Designing a minibinder for a Porticoccaceae DUF4390 protein

A tyrosine on a loop of the target offers a binder a broad aromatic ring to lean on. Nearby, helices present alanines, valines and a few charged side chains. The target is a DUF4390 domain-containing protein from unclassified Porticoccaceae, possibly just one domain of it, and the binder is a 79-residue miniprotein that meets it with its strands. All structures and binding changes here are computational predictions, unconfirmed by measurement.

Target sequence: MLMATTVLSVEGHGLASASAKIEVRPNRLVELRVQFDFIELLNHGSKVYPLAVVAALPDEKFALLYKEVIKLFDNELKVMLGTKAVVLNKRYPTAQQMFSLLKGQLVDSQFSNPASKLYTYSDRRFFQVLAFDFKLLTAQESSQLKVTFPKELGDIYITYSKPKSSSLHPGESWQPN

Starting binder: GIKITKISENMLLLEFEVSKTEKTEKRKVPVIIEEKDGKLEVDILVMYKNGDKLSYKSYSFVVPKNLELAFEKIKKIVN

Co-folded model of the target and the binder:
Amino acid sequence: MLMATTVLSVEGHGLASASAKIEVRPNRLVELRVQFDFIELLNHGSKVYPLAVVAALPDEKFALLYKEVIKLFDNELKVMLGTKAVVLNKRYPTAQQMFSLLKGQLVDSQFSNPASKLYTYSDRRFFQVLAFDFKLLTAQESSQLKVTFPKELGDIYITYSKPKSSSLHPGESWQPN
Amino acid sequence: GIKITKISENMLLLEFEVSKTEKTEKRKVPVIIEEKDGKLEVDILVMYKNGDKLSYKSYSFVVPKNLELAFEKIKKIVN
């Protein structure tokens, strides 16, 4: 094994890394879901806002922090088809919706596992998802798809799926490839 | 009891052991006390179970810069 490969494995985020699912639907709709460590992203390495602090904030202070997360995605998540930038339909929860979800997850974890730590800056149980979609003009455009993610997300695991469709005449057989 | 963690120069995190009237339950109750402009801003998240329903309630208040006063009000809210 290469020593550089071993070093990268040690530096990697492993299962705590962000992930994205890109799904091309039969109707040329492309769905993009980005799952990430919400508390870690809020902190950008500053460690000011552990889970307990975020959860106890007044609504208006949480909204300000959430706005910065949204701004990061608005500015740094980019989708291209060839040389053309794609306009994304963004399916963001409101600050109130996101905050309620976070607090609900915290309450559930506290009662299901009382030993869980409130003073933490990263916890997979509080990963959140932001969703986007857009439409292709033709199915062939998917081959020119390029997605650039905010670098603050760190390593990102990508799952890409695209259905394959065909028509069969009587007597023909189908195979998955 | 009370677990105190310093988050920053002007912010403390308190974790309370909470007792209910007829039962003692050990629950963490995040309490943030932040010194700002010569006053203490206090934020509290109380998490509880009501039957099979899980819920929470948030409290916020401001007191003069006097930790004993802040703790007195916190205790009334979390107990």
């Amino acid at each position: 094994m290469l020593m550089a490969t071993t070093v990268l494995s040690v530096e990697g985020h492993g299962l705590a890394s962000a992930s994205a699912k890109i799904e091309v639907r039969p109707n040329r709709l492309v769905e993009l879901r980005v799952q990430f460590d919400f508390i870690e992203l809020l902190n950008h390495g500053s460690k000011v806002y552990p889970l307990a602090v975020v959860a106890a904030l007044p609504d208006e202070k949480f909204a300000l922090l959430y706005k910065e997360v949204i701004k990061l995605f608005d500015n740094e998540l980019k989708v291209m088809l060839g040389t053309k930038a794609v306009v994304l339909n963004k399916r963001y929860p409101t600050a109130q919706q996101m905050f309620s979800l976070l607090k609900g997850q915290l309450v559930d974890s506290q009662f299901s596992n009382p030993a869980s730590k409130l003073y933490t800056y990263s916890d997979r149980r509080f990963f959140q998802v932001l969703a986007f979609d857009f439409k292709l003009l033709t199915a062939q455009e998917s081959s020119q798809l390029k997605v650039t993610f905010p670098k603050e997300l760190g390593d990102i695991y990508i799952t890409y799926s695209k259905p394959k469709s065909s028509s069969l005449h009587p007597g023909e057989s189908w195979q998955p490839n | 009891g009370i677990k105190i963690t310093k988050i920053s120069e002007n912010m403390l995190l308190l974790e309370f052991e909470v007792s209910k009237t007829e039962k003692t339950e050990k629950r963490k109750v995040p309490v943030i006390i932040e010194e700002k402009d010569g006053k203490l801003e206090v934020d509290i998240l109380v998490m509880y179970k009501n039957g099979d329903k899980l819920s929470y309630k948030s409290y916020s208040f401001v007191v003069p810069k006097n930790l004993e006063l802040a703790f007195e009000k916190i205790k009334k809210i979390v107990n």

Each trial mutates the parent, meaning the best design so far. Mutations are always in the binder.

Trial 1. What does I7N/L45F do to the starting design?

Prediction: Affinity is far lower, and no reliable binding pose emerges. In the parent, Ile7 rests on the target's Pro50 and Tyr119, and Leu45 on its Ala55 and Ala56. Asparagine brings a polar amide to a nonpolar patch, while phenylalanine may be too bulky against the helix. Either could be responsible.

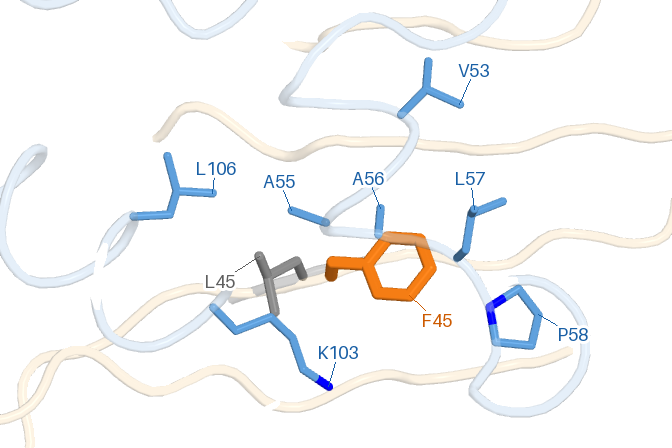
L45F, laid onto the parent's pose near Ala55, Ala56 and Lys103, with the old side chain gray, the new one orange and target residues blue. The close-ups each come from a single predicted structure, whose polar contacts are dashed; the discussion ignores those that don't recur across predictions.

Trial 2. How does D43Q/L45N fare, with both mutations on the fourth strand?

Prediction: The pair is computed to be strongly unfavorable, leaving the pose uncertain. The binder's Asp43 lies against the target's Pro58, and glutamine lengthens that side chain. Asn45 is about the size of leucine but polar, so it probably makes a poor cover for the target's two alanines.

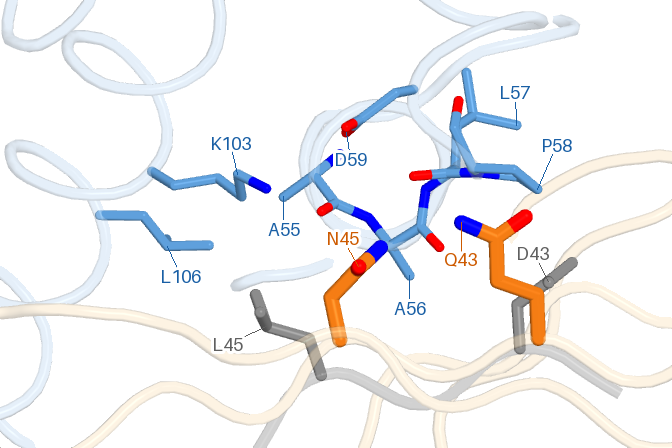
D43Q/L45N, laid onto the parent's pose near the target's Ala55, Ala56 and Pro58.

Trial 3. What follows from K49F/S55L, which adds two hydrophobic side chains?

Prediction: Computed binding goes down sharply, with no dependable placement of the binder. The parent's Lys49 lies against the target's Phe111, and Ser55 only grazes its Val107. Greasier residues might seem to suit such neighbors, and the contacts do not explain the loss.

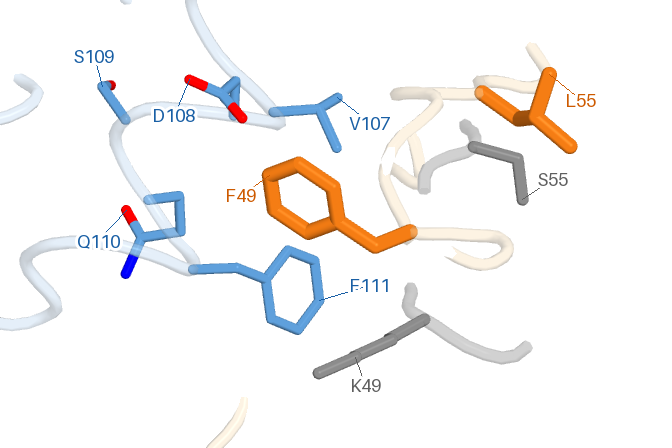
K49F/S55L, laid onto the parent's pose near the target's Val107 and Phe111.

Trial 4. Where does K28M/D43M, a pair of methionines, leave the design?

Prediction: The modelled interface deteriorates. Lys28 hydrogen-bonds to the backbone of the target's Ser116 and touches its Leu118. Met28 instead makes a backbone hydrogen bond to Gln110 and leans on Tyr119, while Met43 stays on Pro58. Elsewhere, the binder's Ile7, Met11 and Pro30 lose the target's Tyr119, Val53 and Leu118, respectively, which may outweigh the new contacts.

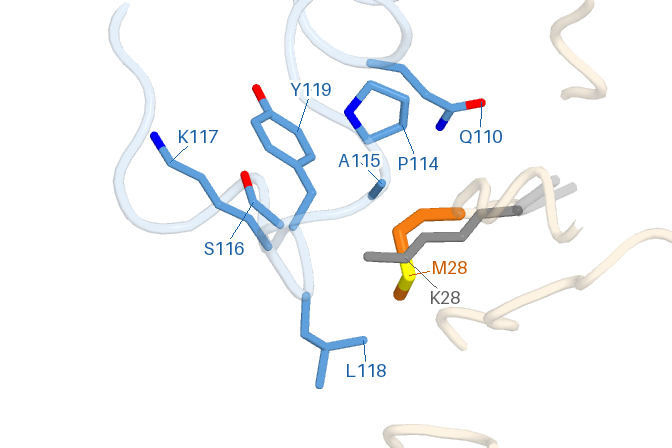
K28M beside the target's Gln110, Ser116, Leu118 and Tyr119.

Trial 5. What is the effect of R27L/P30S/K49E?

Prediction: It is predicted to be severely damaging, and the pose cannot be trusted. The parent's Arg27 and Lys49 both lay their long side chains on the target's Phe111, and Pro30 touches its Ala52 and Leu118. Positive side chains often suit an aromatic ring, so losing both may hurt, although Ser30 could contribute.

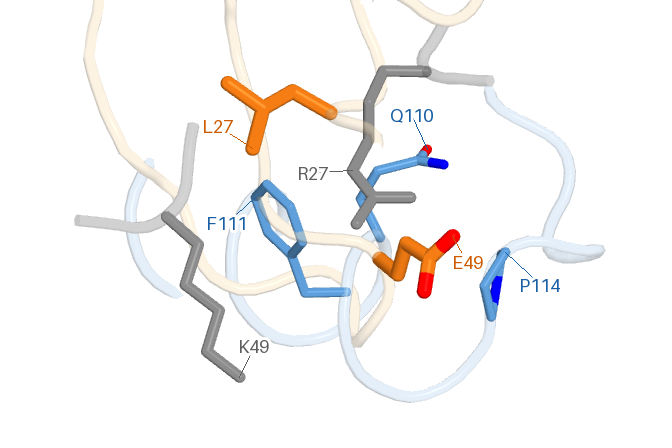
R27L and K49E, laid onto the parent's pose near the target's Gln110 and Phe111.

Trial 6. How does the binder respond to K28T/L45Y?

Prediction: Affinity is much lower, with no convincing pose. Threonine lacks the reach that takes Lys28 to the target's Ser116 backbone, and tyrosine puts a large ring where Leu45 meets its Ala55 and Ala56. Phenylalanine, asparagine and tyrosine at position 45 all accompany large losses, suggesting that leucine's shape and nonpolar character both matter, though none is tested alone.

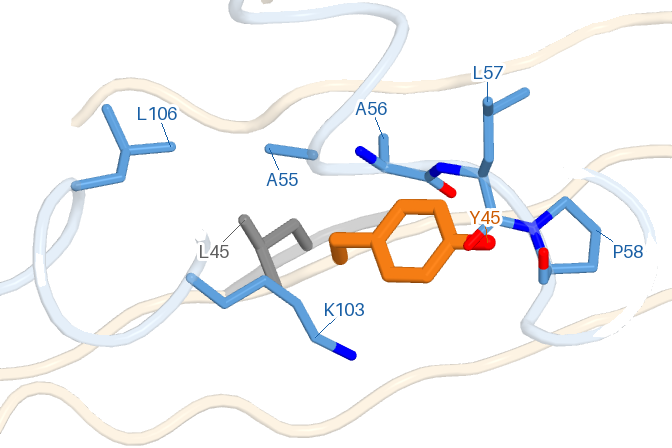
L45Y, laid onto the parent's pose near the target's Ala55, Ala56 and Lys103.

Trial 7. What comes of M11L/M47A, which replaces both binder methionines?

Prediction: Computed binding falls steeply, and no clear pose is found. Met11 touches the target's Val53, while Met47 spreads across its Leu106, Val107 and Gln110. Leucine is a mild substitution, but alanine cannot span that helical surface, making M47A the likelier cause.

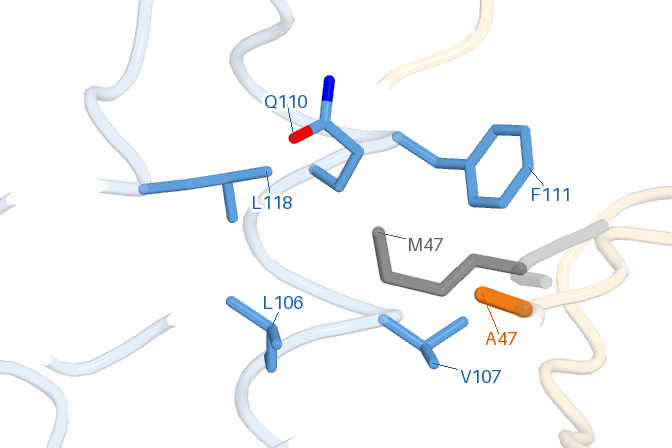
M47A, laid onto the parent's pose near the target's Leu106, Val107 and Gln110.

Trial 8. Which way does K6R/E41V/Y48F move the design?

Prediction: The combination is computed to be unfavorable, and its pose is doubtful. The parent's Lys6 has no lasting target contact, and Tyr48 just brushes the target's Val107 and Phe111. Glu41, however, forms a salt bridge with the target's Lys61. Valine cannot make that charge pair, which may explain the decline.

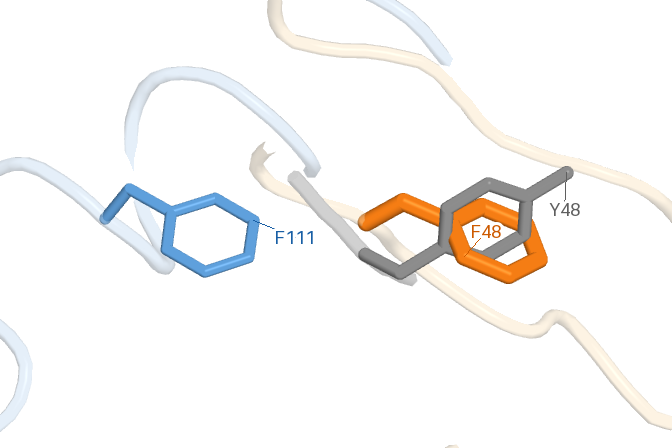
Y48F near the target's Phe111.

Trial 9. What happens with T5I/I33Y, on the first and third strands?

Prediction: Affinity is higher, and this variant becomes the parent. Like threonine, Ile5 sits on the target's Tyr119, but its wholly nonpolar side chain plausibly suits the ring better. Position 33 has no steady target contact before or after, although an indirect effect is possible. The binder's Leu13 gains Leu118, Lys28 gains a hydrogen bond to the Pro114 backbone, and Pro30 trades Leu118 for Ala56.

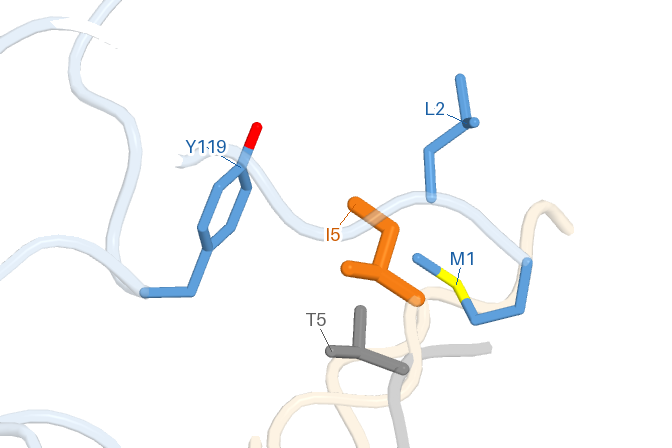
T5I beside the target's Met1, Leu2 and Tyr119.

Trial 10. What does I4L/K6L do on either side of Ile5?

Prediction: The modelled interface deteriorates. Leu4 loses the faint touch that Ile4 makes with the target's Met1, and neither lysine nor leucine at position 6 holds a target contact. The binder's Pro30 also leaves the target's Ala56. These small differences offer no clear explanation.

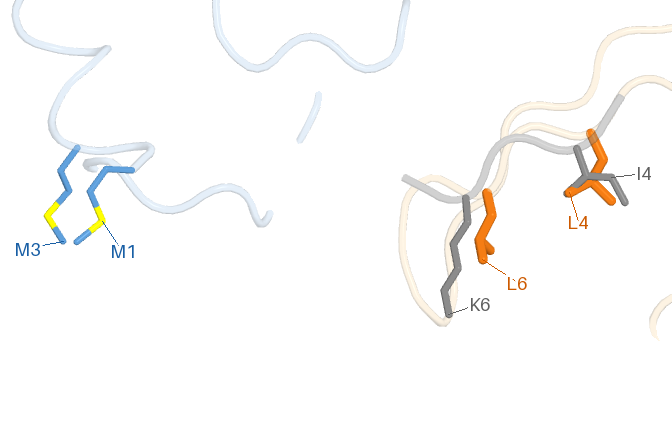
I4L/K6L near the target's Met1 and Met3.

Trial 11. How does L54K/Y56S play out on the fifth strand?

Prediction: The pair is predicted to be tolerated, with essentially no change, so the parent stays. Leu54 contacts the target's Val107, Asp108 and Phe111. Lys54 keeps Val107 and Phe111 and adds a salt bridge with Asp108. Ser56 hardly reaches the target's Lys103 and Val107, which Tyr56 covers. A gain at one position may offset a loss at the other.

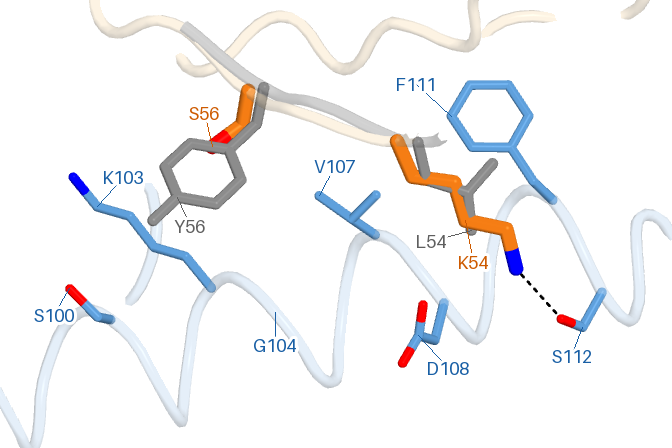
L54K/Y56S beside the target's Lys103, Val107, Asp108 and Phe111.

Trial 12. What results from the conservative pair I32V/D43N?

Prediction: Computed binding goes up, and both mutations are carried forward. Val32 keeps isoleucine's contacts with the target's Val53, Ala56 and Leu57, and Asn43 stays on its Pro58. The unchanged contacts do not explain the gain. Asparagine may suit the proline by dropping a charge without the added length of glutamine or methionine.

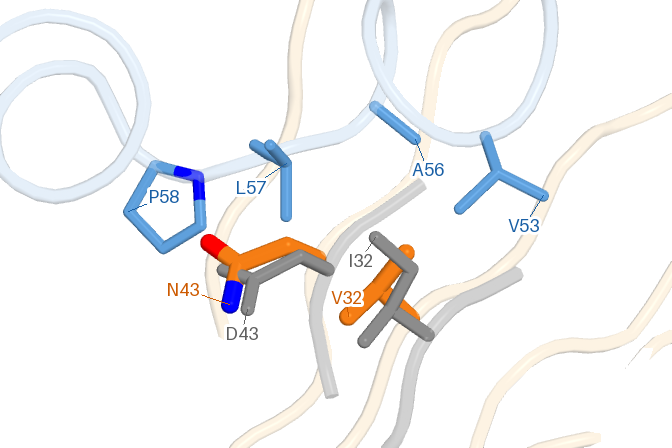
I32V/D43N beside the target's Val53, Ala56, Leu57 and Pro58.

Trial 13. How does L54K fare within T24S/P30A/L54K?

Prediction: The trio is predicted to be advantageous and becomes the parent. Lys54 stays on the target's Val107 and leaves Phe111, again forming a salt bridge with Asp108, this time with Tyr56 retained. Position 24, in a binder loop, has no steady target contact either way. Ala30 gives up proline's contacts with the target's Ala52 and Ala56 and only skims Leu118.

Meanwhile, the binder's Leu13 gains Ala52, Glu15 gains Leu118 and Ile7 loses Val53. Lys28 moves its hydrogen bonding from the target's Pro114 and Ser116 backbones to that of Gln110. The salt bridge is a plausible benefit, but its share cannot be separated from this rearrangement.

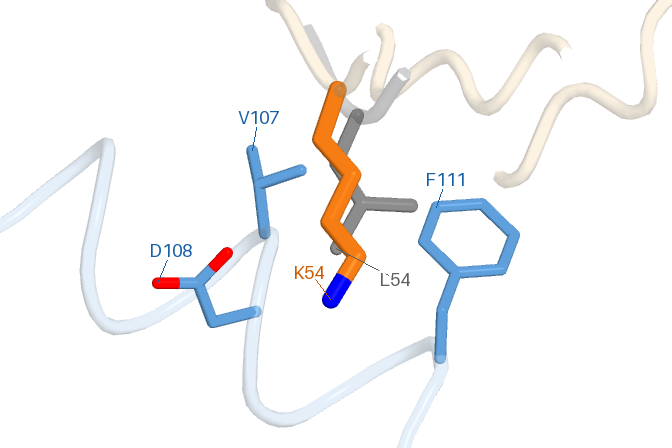
L54K beside the target's Val107, Asp108 and Phe111.

Trial 14. What is the consequence of L13A/S58N?

Prediction: Affinity is lower, and the binder shifts position. Leu13 bridges the target's Ala52, Leu118 and Tyr119, whereas Ala13 reaches only Val53. Asn58 preserves serine's hydrogen bond to the target's Lys103. The binder's Ile5 and Ile7 both lose Tyr119, and Met11 loses Val53. New contacts, including a salt bridge from Glu34 to the target's Lys61, apparently do not compensate, suggesting that Leu13 holds this hydrophobic cluster together.

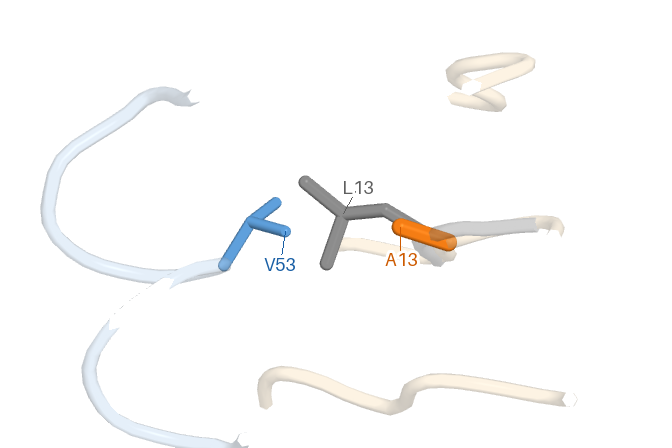
L13A near the target's Val53, with the old binder laid onto the new pose.

Trial 15. What does I7T/Y56K bring?

Prediction: The modelled interface deteriorates greatly. Thr7 loses the target's Pro50 and Tyr119 and merely brushes Val53. Lys56 still lies on the target's Lys103 and Val107, but lacks tyrosine's hydrogen bond to Ser100 and brings a positive charge near Lys103. The binder's Glu41 also loses its salt bridge with Lys61, and Asn43 leaves Ala56. Since serine at position 56 is tolerated alongside L54K, losing tyrosine seems an insufficient explanation. The added charge or a polar residue at position 7, as with I7N, is more suspect.

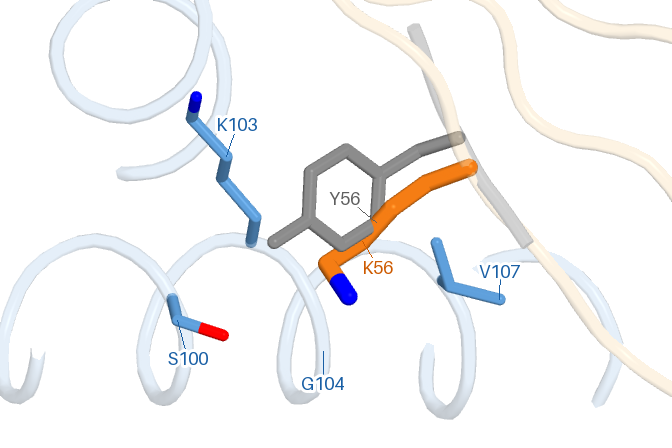
Y56K beside the target's Ser100, Lys103 and Val107.

The best design overall comes from trial 13 and carries T5I/T24S/P30A/I32V/I33Y/D43N/L54K. Its predicted affinity is far higher than that of the start, and its interface is modelled with confidence.

Final binder: GIKIIKISENMLLLEFEVSKTEKSEKRKVAVVYEEKDGKLEVNILVMYKNGDKKSYKSYSFVVPKNLELAFEKIKKIVN

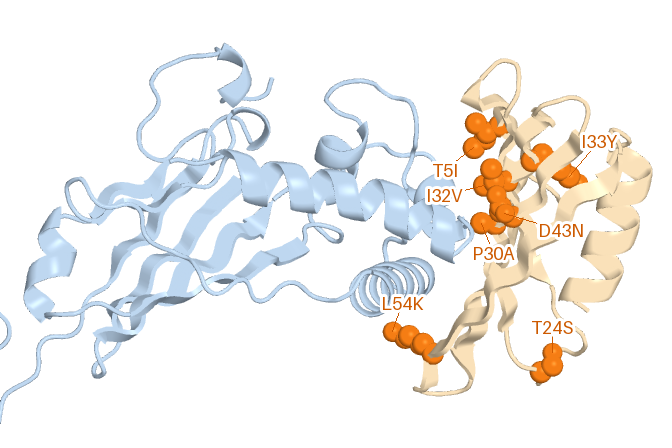
The final complex, with the target pale blue, the binder pale orange and side chains that differ from the start as orange spheres.

What does this target want from a binder? With every mutation tested in company, the preferences are inferences. The predictions favor aliphatic side chains at binder positions 5, 7 and 13, gathered around the target's Tyr119 and reaching its Pro50, Ala52 and Leu118. Along the target's helices, they favor Met11 and Val32 on Val53, Leu45 on Ala55 and Ala56, and Met47 across Leu106, Val107 and Gln110. A compact, neutral Asn43 suits the target's Pro58.

Around this core, the predictions favor binder Glu41 paired with Lys61, Lys54 paired with Asp108, and the long lysines at 28 and 49 against Phe111, with Lys28 also bonding to the Gln110 backbone. The binder's Tyr56 and Ser58 supply hydrogen bonds to the target's Ser100 and Lys103. The computed results argue against polar residues at position 7, alanine at 13 or 47, rings or an amide at 45, loss of the acid at 41, and a positive charge at 56.